# Variants of a minibinder against a DUF3310 domain-containing protein

A phenylalanine on a helix of the target, a DUF3310 domain-containing protein, sits at the centre of this site, with tyrosines, a tryptophan and several basic side chains around it. A 64-residue minibinder meets it with helices 3 and 4 and the loop between them. The structures and binding outcomes here are all computed, and none has been measured.

Target sequence: MEKQDNINPSHYRSRAVECIEFTERLNFCMGNAFKYVWRHREKNGAEDLKKAQWYLQRQLDSCAVMHLLESEEYADLMEMLEKCRLDDLMQHVLEEILYHAFFESEESLLAAMCGVSELLKEYGDERT

Starting binder: MTLEEFKAKMKKRFPGEKEALEEIFDLLEELDEDTAQEMIDDFDRSGRSFLEQFIEVLRVAKNQ

Backbone model:
Amino acid sequence: MEKQDNINPSHYRSRAVECIEFTERLNFCMGNAFKYVWRHREKNGAEDLKKAQWYLQRQLDSCAVMHLLESEEYADLMEMLEKCRLDDLMQHVLEEILYHAFFESEESLLAAMCGVSELLKEYGDERT
Amino acid sequence: MTLEEFKAKMKKRFPGEKEALEEIFDLLEELDEDTAQEMIDDFDRSGRSFLEQFIEVLRVAKNQ
Repeated sequence: MEKQDNINPSHYRSRAVECIEFTERLNFCMGNAFKYVWRHREKNGAEDLKKAQWYLQRQLDSCAVMHLLESEEYADLMEMLEKCRLDDLMQHVLEEILYHAFFESEESLLAAMCGVSELLKEYGDERT
Repeated sequence: MTLEEFKAKMKKRFPGEKEALEEIFDLLEELDEDTAQEMIDDFDRSGRSFLEQFIEVLRVAKNQ
């Protein structure tokens, strides 16, 4: 269900959701992974996605809980992300990053890594 | 931002973290210029700083 156009002007809703509004709540690795996925279409494409993979791998290898979102932060960020109307695969990857930051789920980290690999296929690159 | 500007900013932001900052600065100086600049840019945009995670990431980058 994606149709939310009502009395709220769309340009007010889409006004200036900046990547930093998400990454300021994340630790170093997850924030940069988020940033590189967020920006890849406008910046360096496959190169940015490879950087996101690198940071996700660093988070996975550390295995340490670096920082958790509070329930209210997670809910706010998920709502804000939904309003960005990113393409489905980007949306999924970024949601898994936020989920990992809240629940510390290794499964969500692995899902984000898989999603970045799927995004890379659009550029003809393979992971590894 | 340049490495010297970053050092000054980090010292102001984390005045009680002298030993961690010196290790960070040493690691940044051991990296090639492009990698060091990328790490500085990536850290500067991180909202929740975990100096220990940054140190570990820099160590990995150095060894690659």

Each round makes one change to the parent, the best design so far.

1. One would expect the D42F variant to bind the target far more weakly than the parent. Asp42, on binder helix 3, forms a salt bridge with the target's Lys35, hydrogen-bonds to its Tyr36 and Tyr55, and makes a backbone hydrogen bond to its Asn32. The variant cannot be placed with confidence, probably because a bulky, uncharged ring cannot satisfy the lysine and tyrosines.

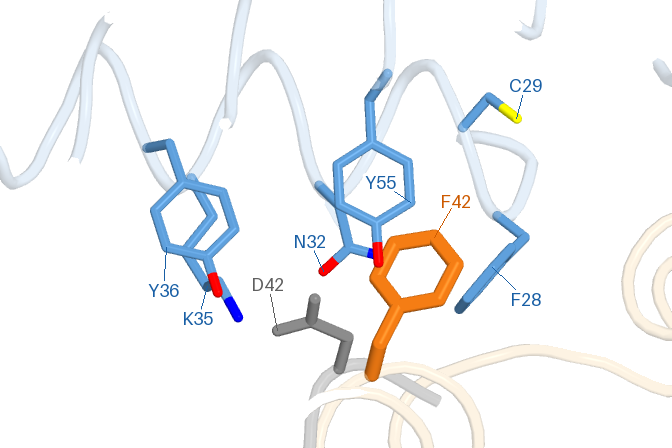
D42F laid onto the parent's pose, with the old side chain gray, the new one orange and target residues, including Lys35, Tyr36 and Tyr55, blue. Dashes in these pictures mark polar contacts in a single prediction; the text goes by what most predictions agree on, which may be fewer bonds.

2. According to the prediction, the A61F variant binds much worse than the parent. Ala61, on binder helix 4, only grazes the target's Trp54. No reliable pose emerges with phenylalanine, which may be too large to fit beside the indole.

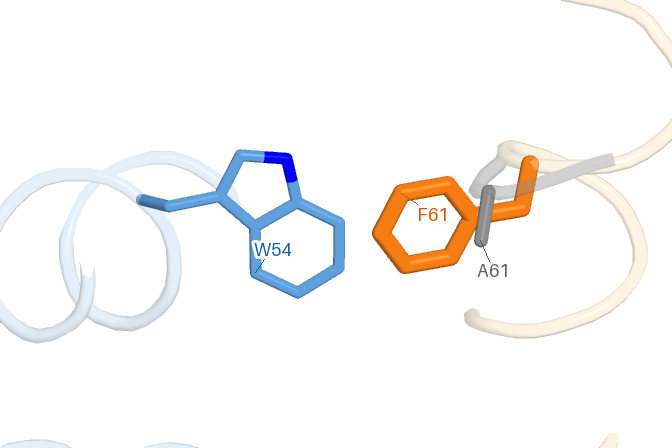
A61F beside the target's Trp54.

3. The binder is changed by F54A, and what follows for predicted binding is severe impairment. Phe54, on binder helix 4, rests against the target's central Phe28. With alanine the binding mode becomes uncertain, presumably because a methyl group cannot replace that ring-to-ring contact.

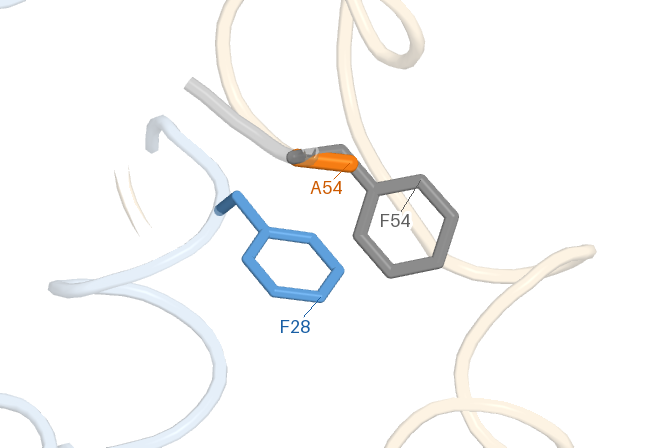
F54A beside the target's Phe28.

4. With Q53H, one would expect a much weaker hold on the target than the parent has. Gln53, on binder helix 4, hydrogen-bonds to the target's backbone at Phe28 and Cys29, and to its Gln59. Histidine gives no dependable pose. It is polar too, but its ring probably cannot match the reach and geometry of the amide.

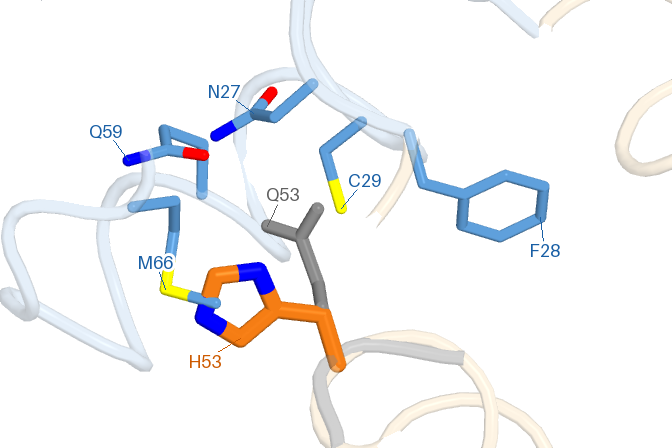
Q53H on the parent's pose, with target residues Phe28, Cys29 and Gln59.

5. The prediction has D42E binding far worse than the parent. The charge is preserved, yet the complex can no longer be modelled with confidence. The likely reading is that the target's Lys35, Tyr36 and Tyr55 need the carboxylate where aspartate holds it, and an extra methylene displaces it.

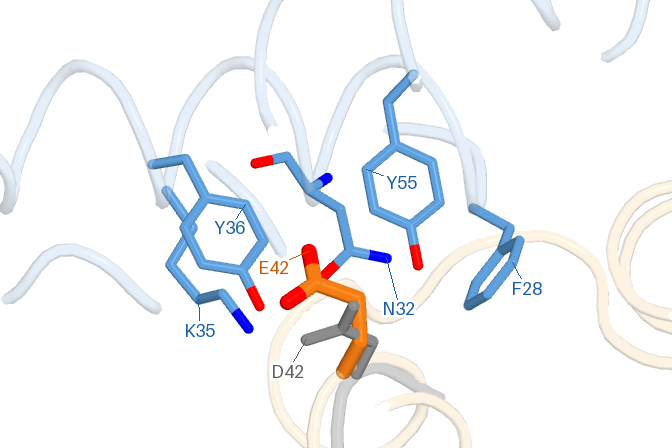
D42E on the parent's pose, among target residues Asn32, Lys35, Tyr36 and Tyr55.

6. The change G47N has essentially no net effect on predicted binding. Gly47, in the binder's loop, just brushes the target's Thr23, Glu24 and Leu26. Asparagine settles against that Glu24 without evident benefit, so the parent keeps its glycine.

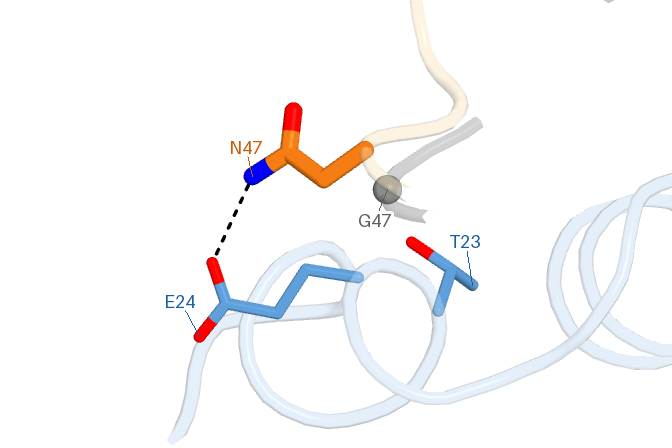
G47N near the target's Thr23 and Glu24.

7. One would expect V60E to bind far less tightly than the parent. Val60, on binder helix 4, lies against the target's Arg58. Glutamate might seem a natural partner, but it yields no trustworthy pose, suggesting that nonpolar contact with the arginine matters more here than charge pairing.

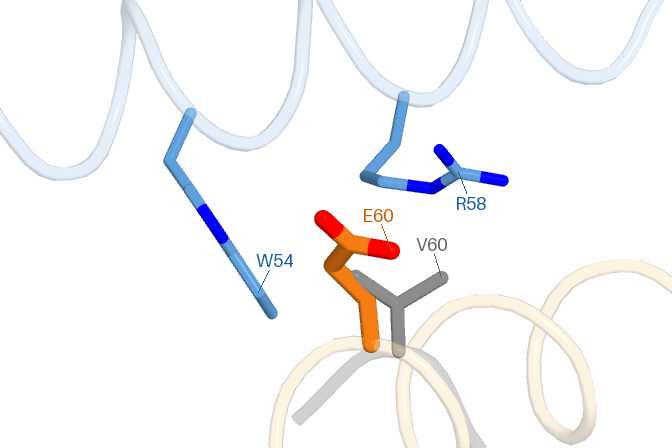
V60E with the target's Trp54 and Arg58.

8. According to the prediction, Q53M binds much worse than the parent. Methionine is about as long as glutamine, but lacks the amide that bonds to the target's backbone and Gln59. The variant's placement is unresolved, so filling the space is apparently not enough.

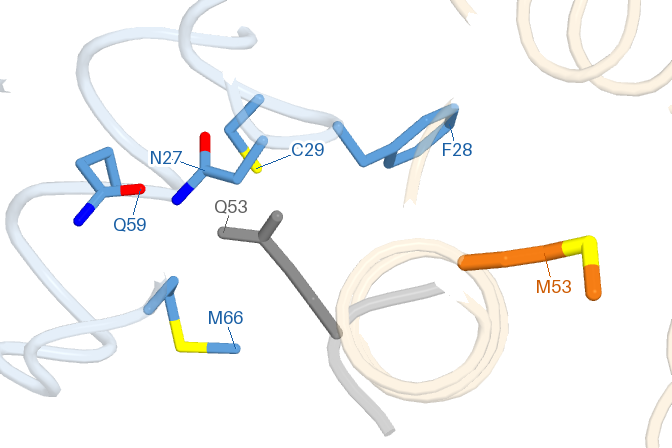
Q53M on the parent's pose, near target residues Phe28, Cys29, Gln59 and Met66.

9. The binder is changed by A61I, and predicted binding is impaired. Isoleucine packs against the target's Trp54, which alanine hardly reaches, and binder Met39 gains contact with target Phe28. However, binder Asp42 loses its backbone hydrogen bond to target Asn32. Together with A61F, this suggests that bulk here pushes the binder out of position.

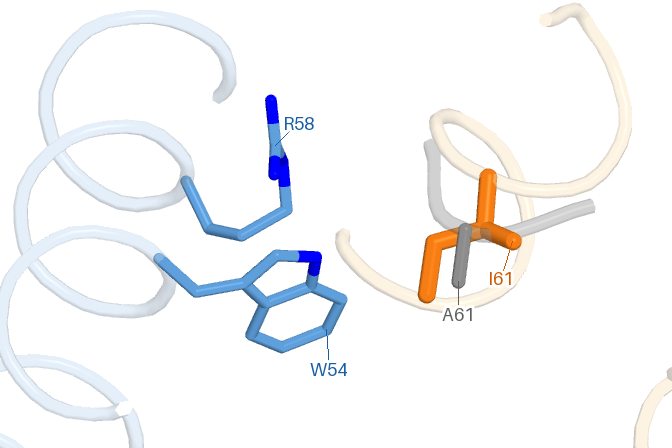
A61I with the target's Trp54 and Arg58, the parent laid onto the variant's pose.

10. The G47L variant would be expected to bind far more weakly than the parent. It has no convincing pose, and glycine's light contacts with the target do not explain why. Since asparagine is tolerated, the loop may need a backbone conformation that glycine and asparagine adopt more readily than leucine.

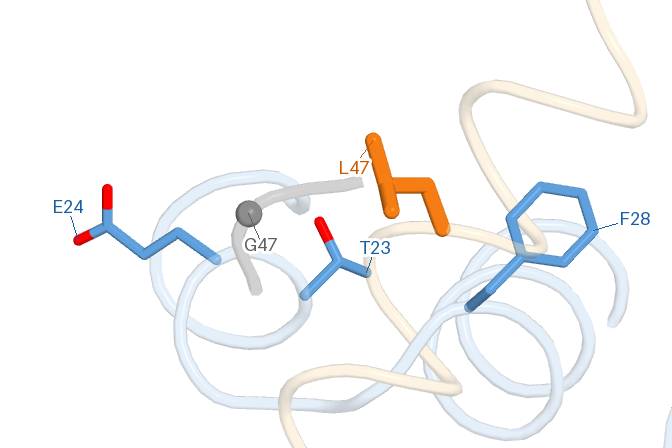
G47L on the parent's pose, near target residues Thr23, Glu24 and Phe28.

11. The prediction has R48Y binding better than the parent. Arg48, in the binder's loop, forms a salt bridge with the target's Glu73 but also presses against its like-charged Arg25. Tyrosine lies instead against target Leu26, Asn27 and His67. Relief of the repulsion, perhaps helped by the new packing, seems to outweigh the lost bridge. This variant becomes the parent.

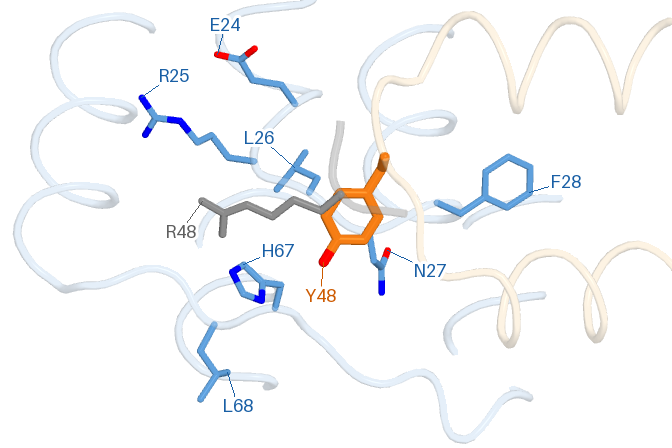
R48Y among target residues Arg25, Leu26, Asn27 and His67.

12. One would expect Q53V to bind much more weakly than the new parent. Binder Gln53 retains its hydrogen bonds in that parent and also touches target Ala64. Valine, short and nonpolar, cannot supply those bonds, which probably explains why no reliable complex is found.

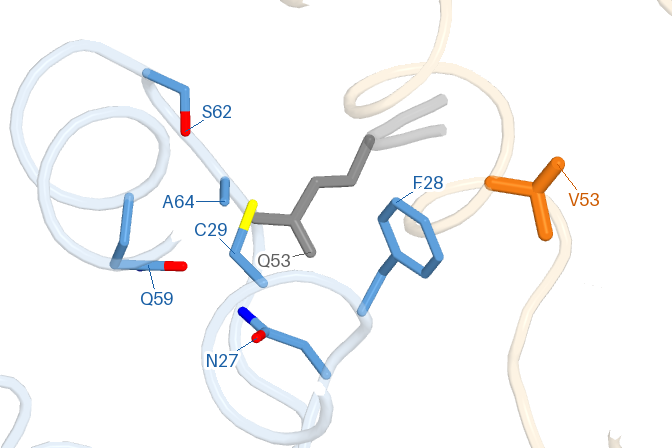
Q53V on the parent's pose, with target residues Phe28, Cys29, Gln59 and Ala64.

13. According to the prediction, Y48S binds better than the parent. Serine gives up the tyrosine's contacts and tucks against target Phe28. Nearby, binder Ser46 gains backbone hydrogen bonds with target Thr23 and Glu24, and binder Phe50 reaches target Leu26. Like tyrosine, serine avoids arginine's charge, and its small size may let the loop sit closer. The change is carried forward.

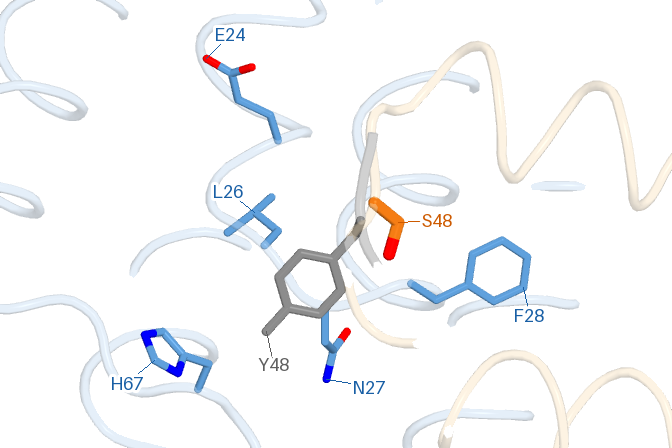
Y48S among target residues Leu26, Asn27, Phe28 and His67.

14. The binder is changed by Q53Y, and a large loss of predicted binding follows. In the parent, the glutamine fits among the target's Asn27, Phe28, Cys29 and Ala64. Tyrosine leaves the pose in doubt, and is probably too big to hydrogen-bond in the same place.

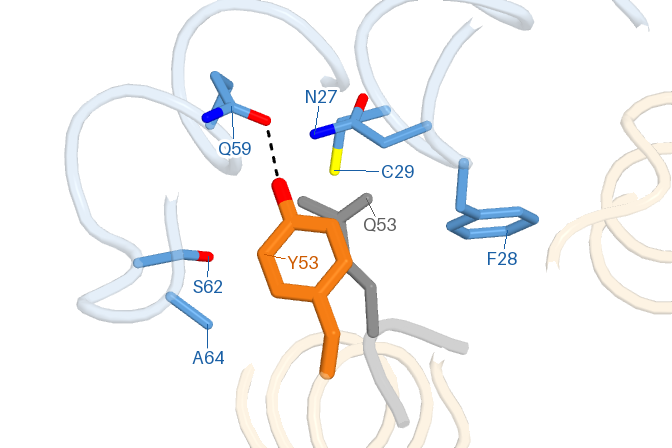
Q53Y with target residues Asn27, Phe28, Cys29 and Gln59.

15. One would expect R45E to bind more tightly than the parent. Arg45, on binder helix 3, sits close to the target's Arg39, whereas glutamate forms salt bridges with both that arginine and target Lys35. Turning repulsion into attraction plausibly accounts for the gain, even though binder Glu56 loses a hydrogen bond to target Ser62. This variant is now the parent.

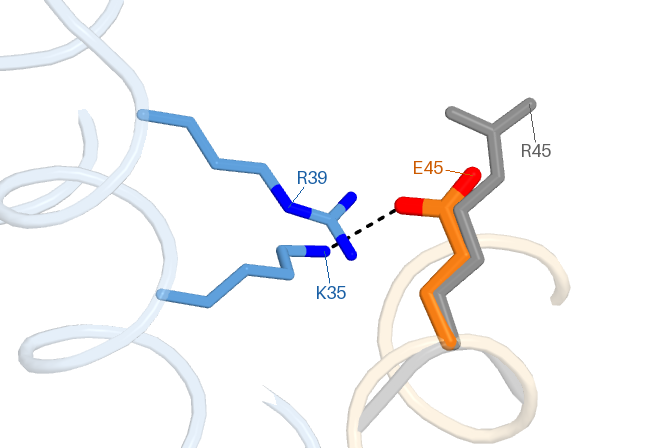
R45E with the target's Lys35 and Arg39.

16. The F43D variant is predicted to bind far worse than the parent. Phe43, on binder helix 3, helps enclose target Phe28. Aspartate gives no well-defined complex, probably because it removes aromatic packing and puts a charge against a nonpolar ring.

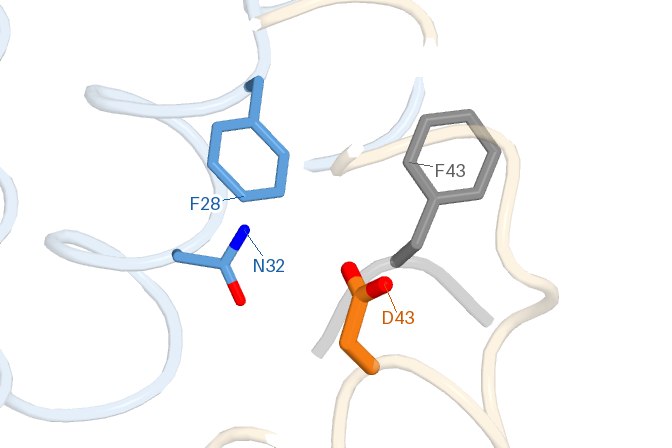
F43D beside the target's Phe28 and Asn32.

17. The change Q53M is made again, now on the current parent, and computed binding is sharply impaired. Here binder Gln53 hydrogen-bonds to target Asn27 as well as to its earlier partners. Methionine once more has no credible pose, so the gains elsewhere do not appear to make the amide dispensable.

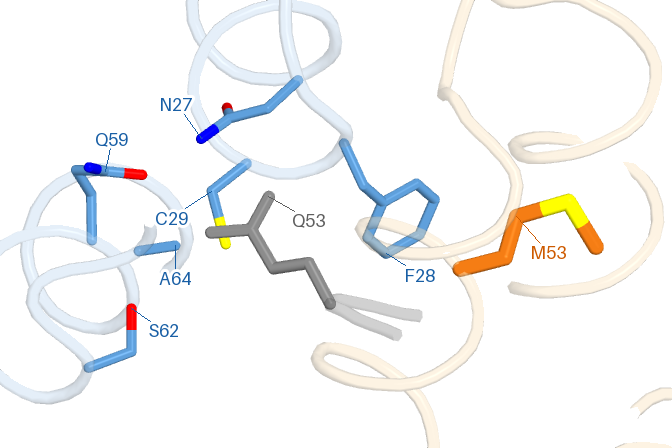
Q53M on the parent's pose, with target residues Asn27, Phe28, Cys29 and Gln59.

The best design is the one from round 15. It differs from the start by R45E and R48S, the latter reached by way of tyrosine. It is predicted to bind far better than the starting binder, and its interface is modelled with confidence.

Final binder: MTLEEFKAKMKKRFPGEKEALEEIFDLLEELDEDTAQEMIDDFDESGSSFLEQFIEVLRVAKNQ

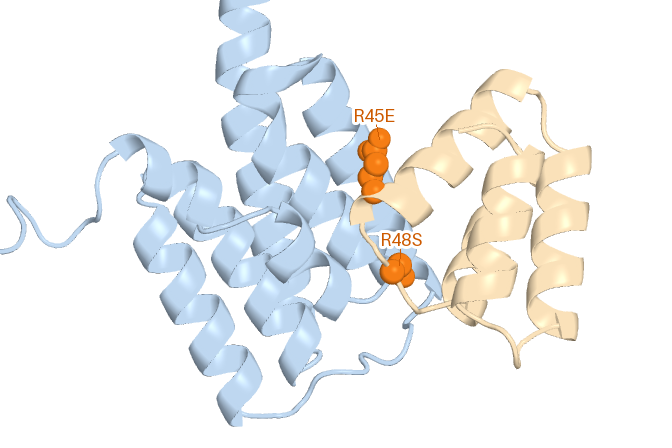
The whole final complex, with the target pale blue, the binder pale orange and the side chains that differ from the start as orange spheres.

The predictions favor a binder that surrounds the target's Phe28 with nonpolar side chains, here Phe43, Phe54 and Val57, and flanks them with two precisely fitted polar residues. One is Asp42, whose short carboxylate meets target Lys35, Tyr36 and Tyr55. The other is Gln53, whose amide engages the target's backbone and Gln59. Even glutamate at binder position 42, or histidine or methionine at 53, carries a heavy predicted cost.

Around that core, the predictions favor glutamate at binder position 45, facing target Lys35 and Arg39, and a neutral residue at 48, with serine ahead of tyrosine. Glycine or asparagine suits binder position 47, and valine suits 60. The things to avoid on the binder are arginines facing the target's own, acidic residues at 43 or 60, loss of the ring at 54, leucine at 47, and bulky side chains in place of Ala61.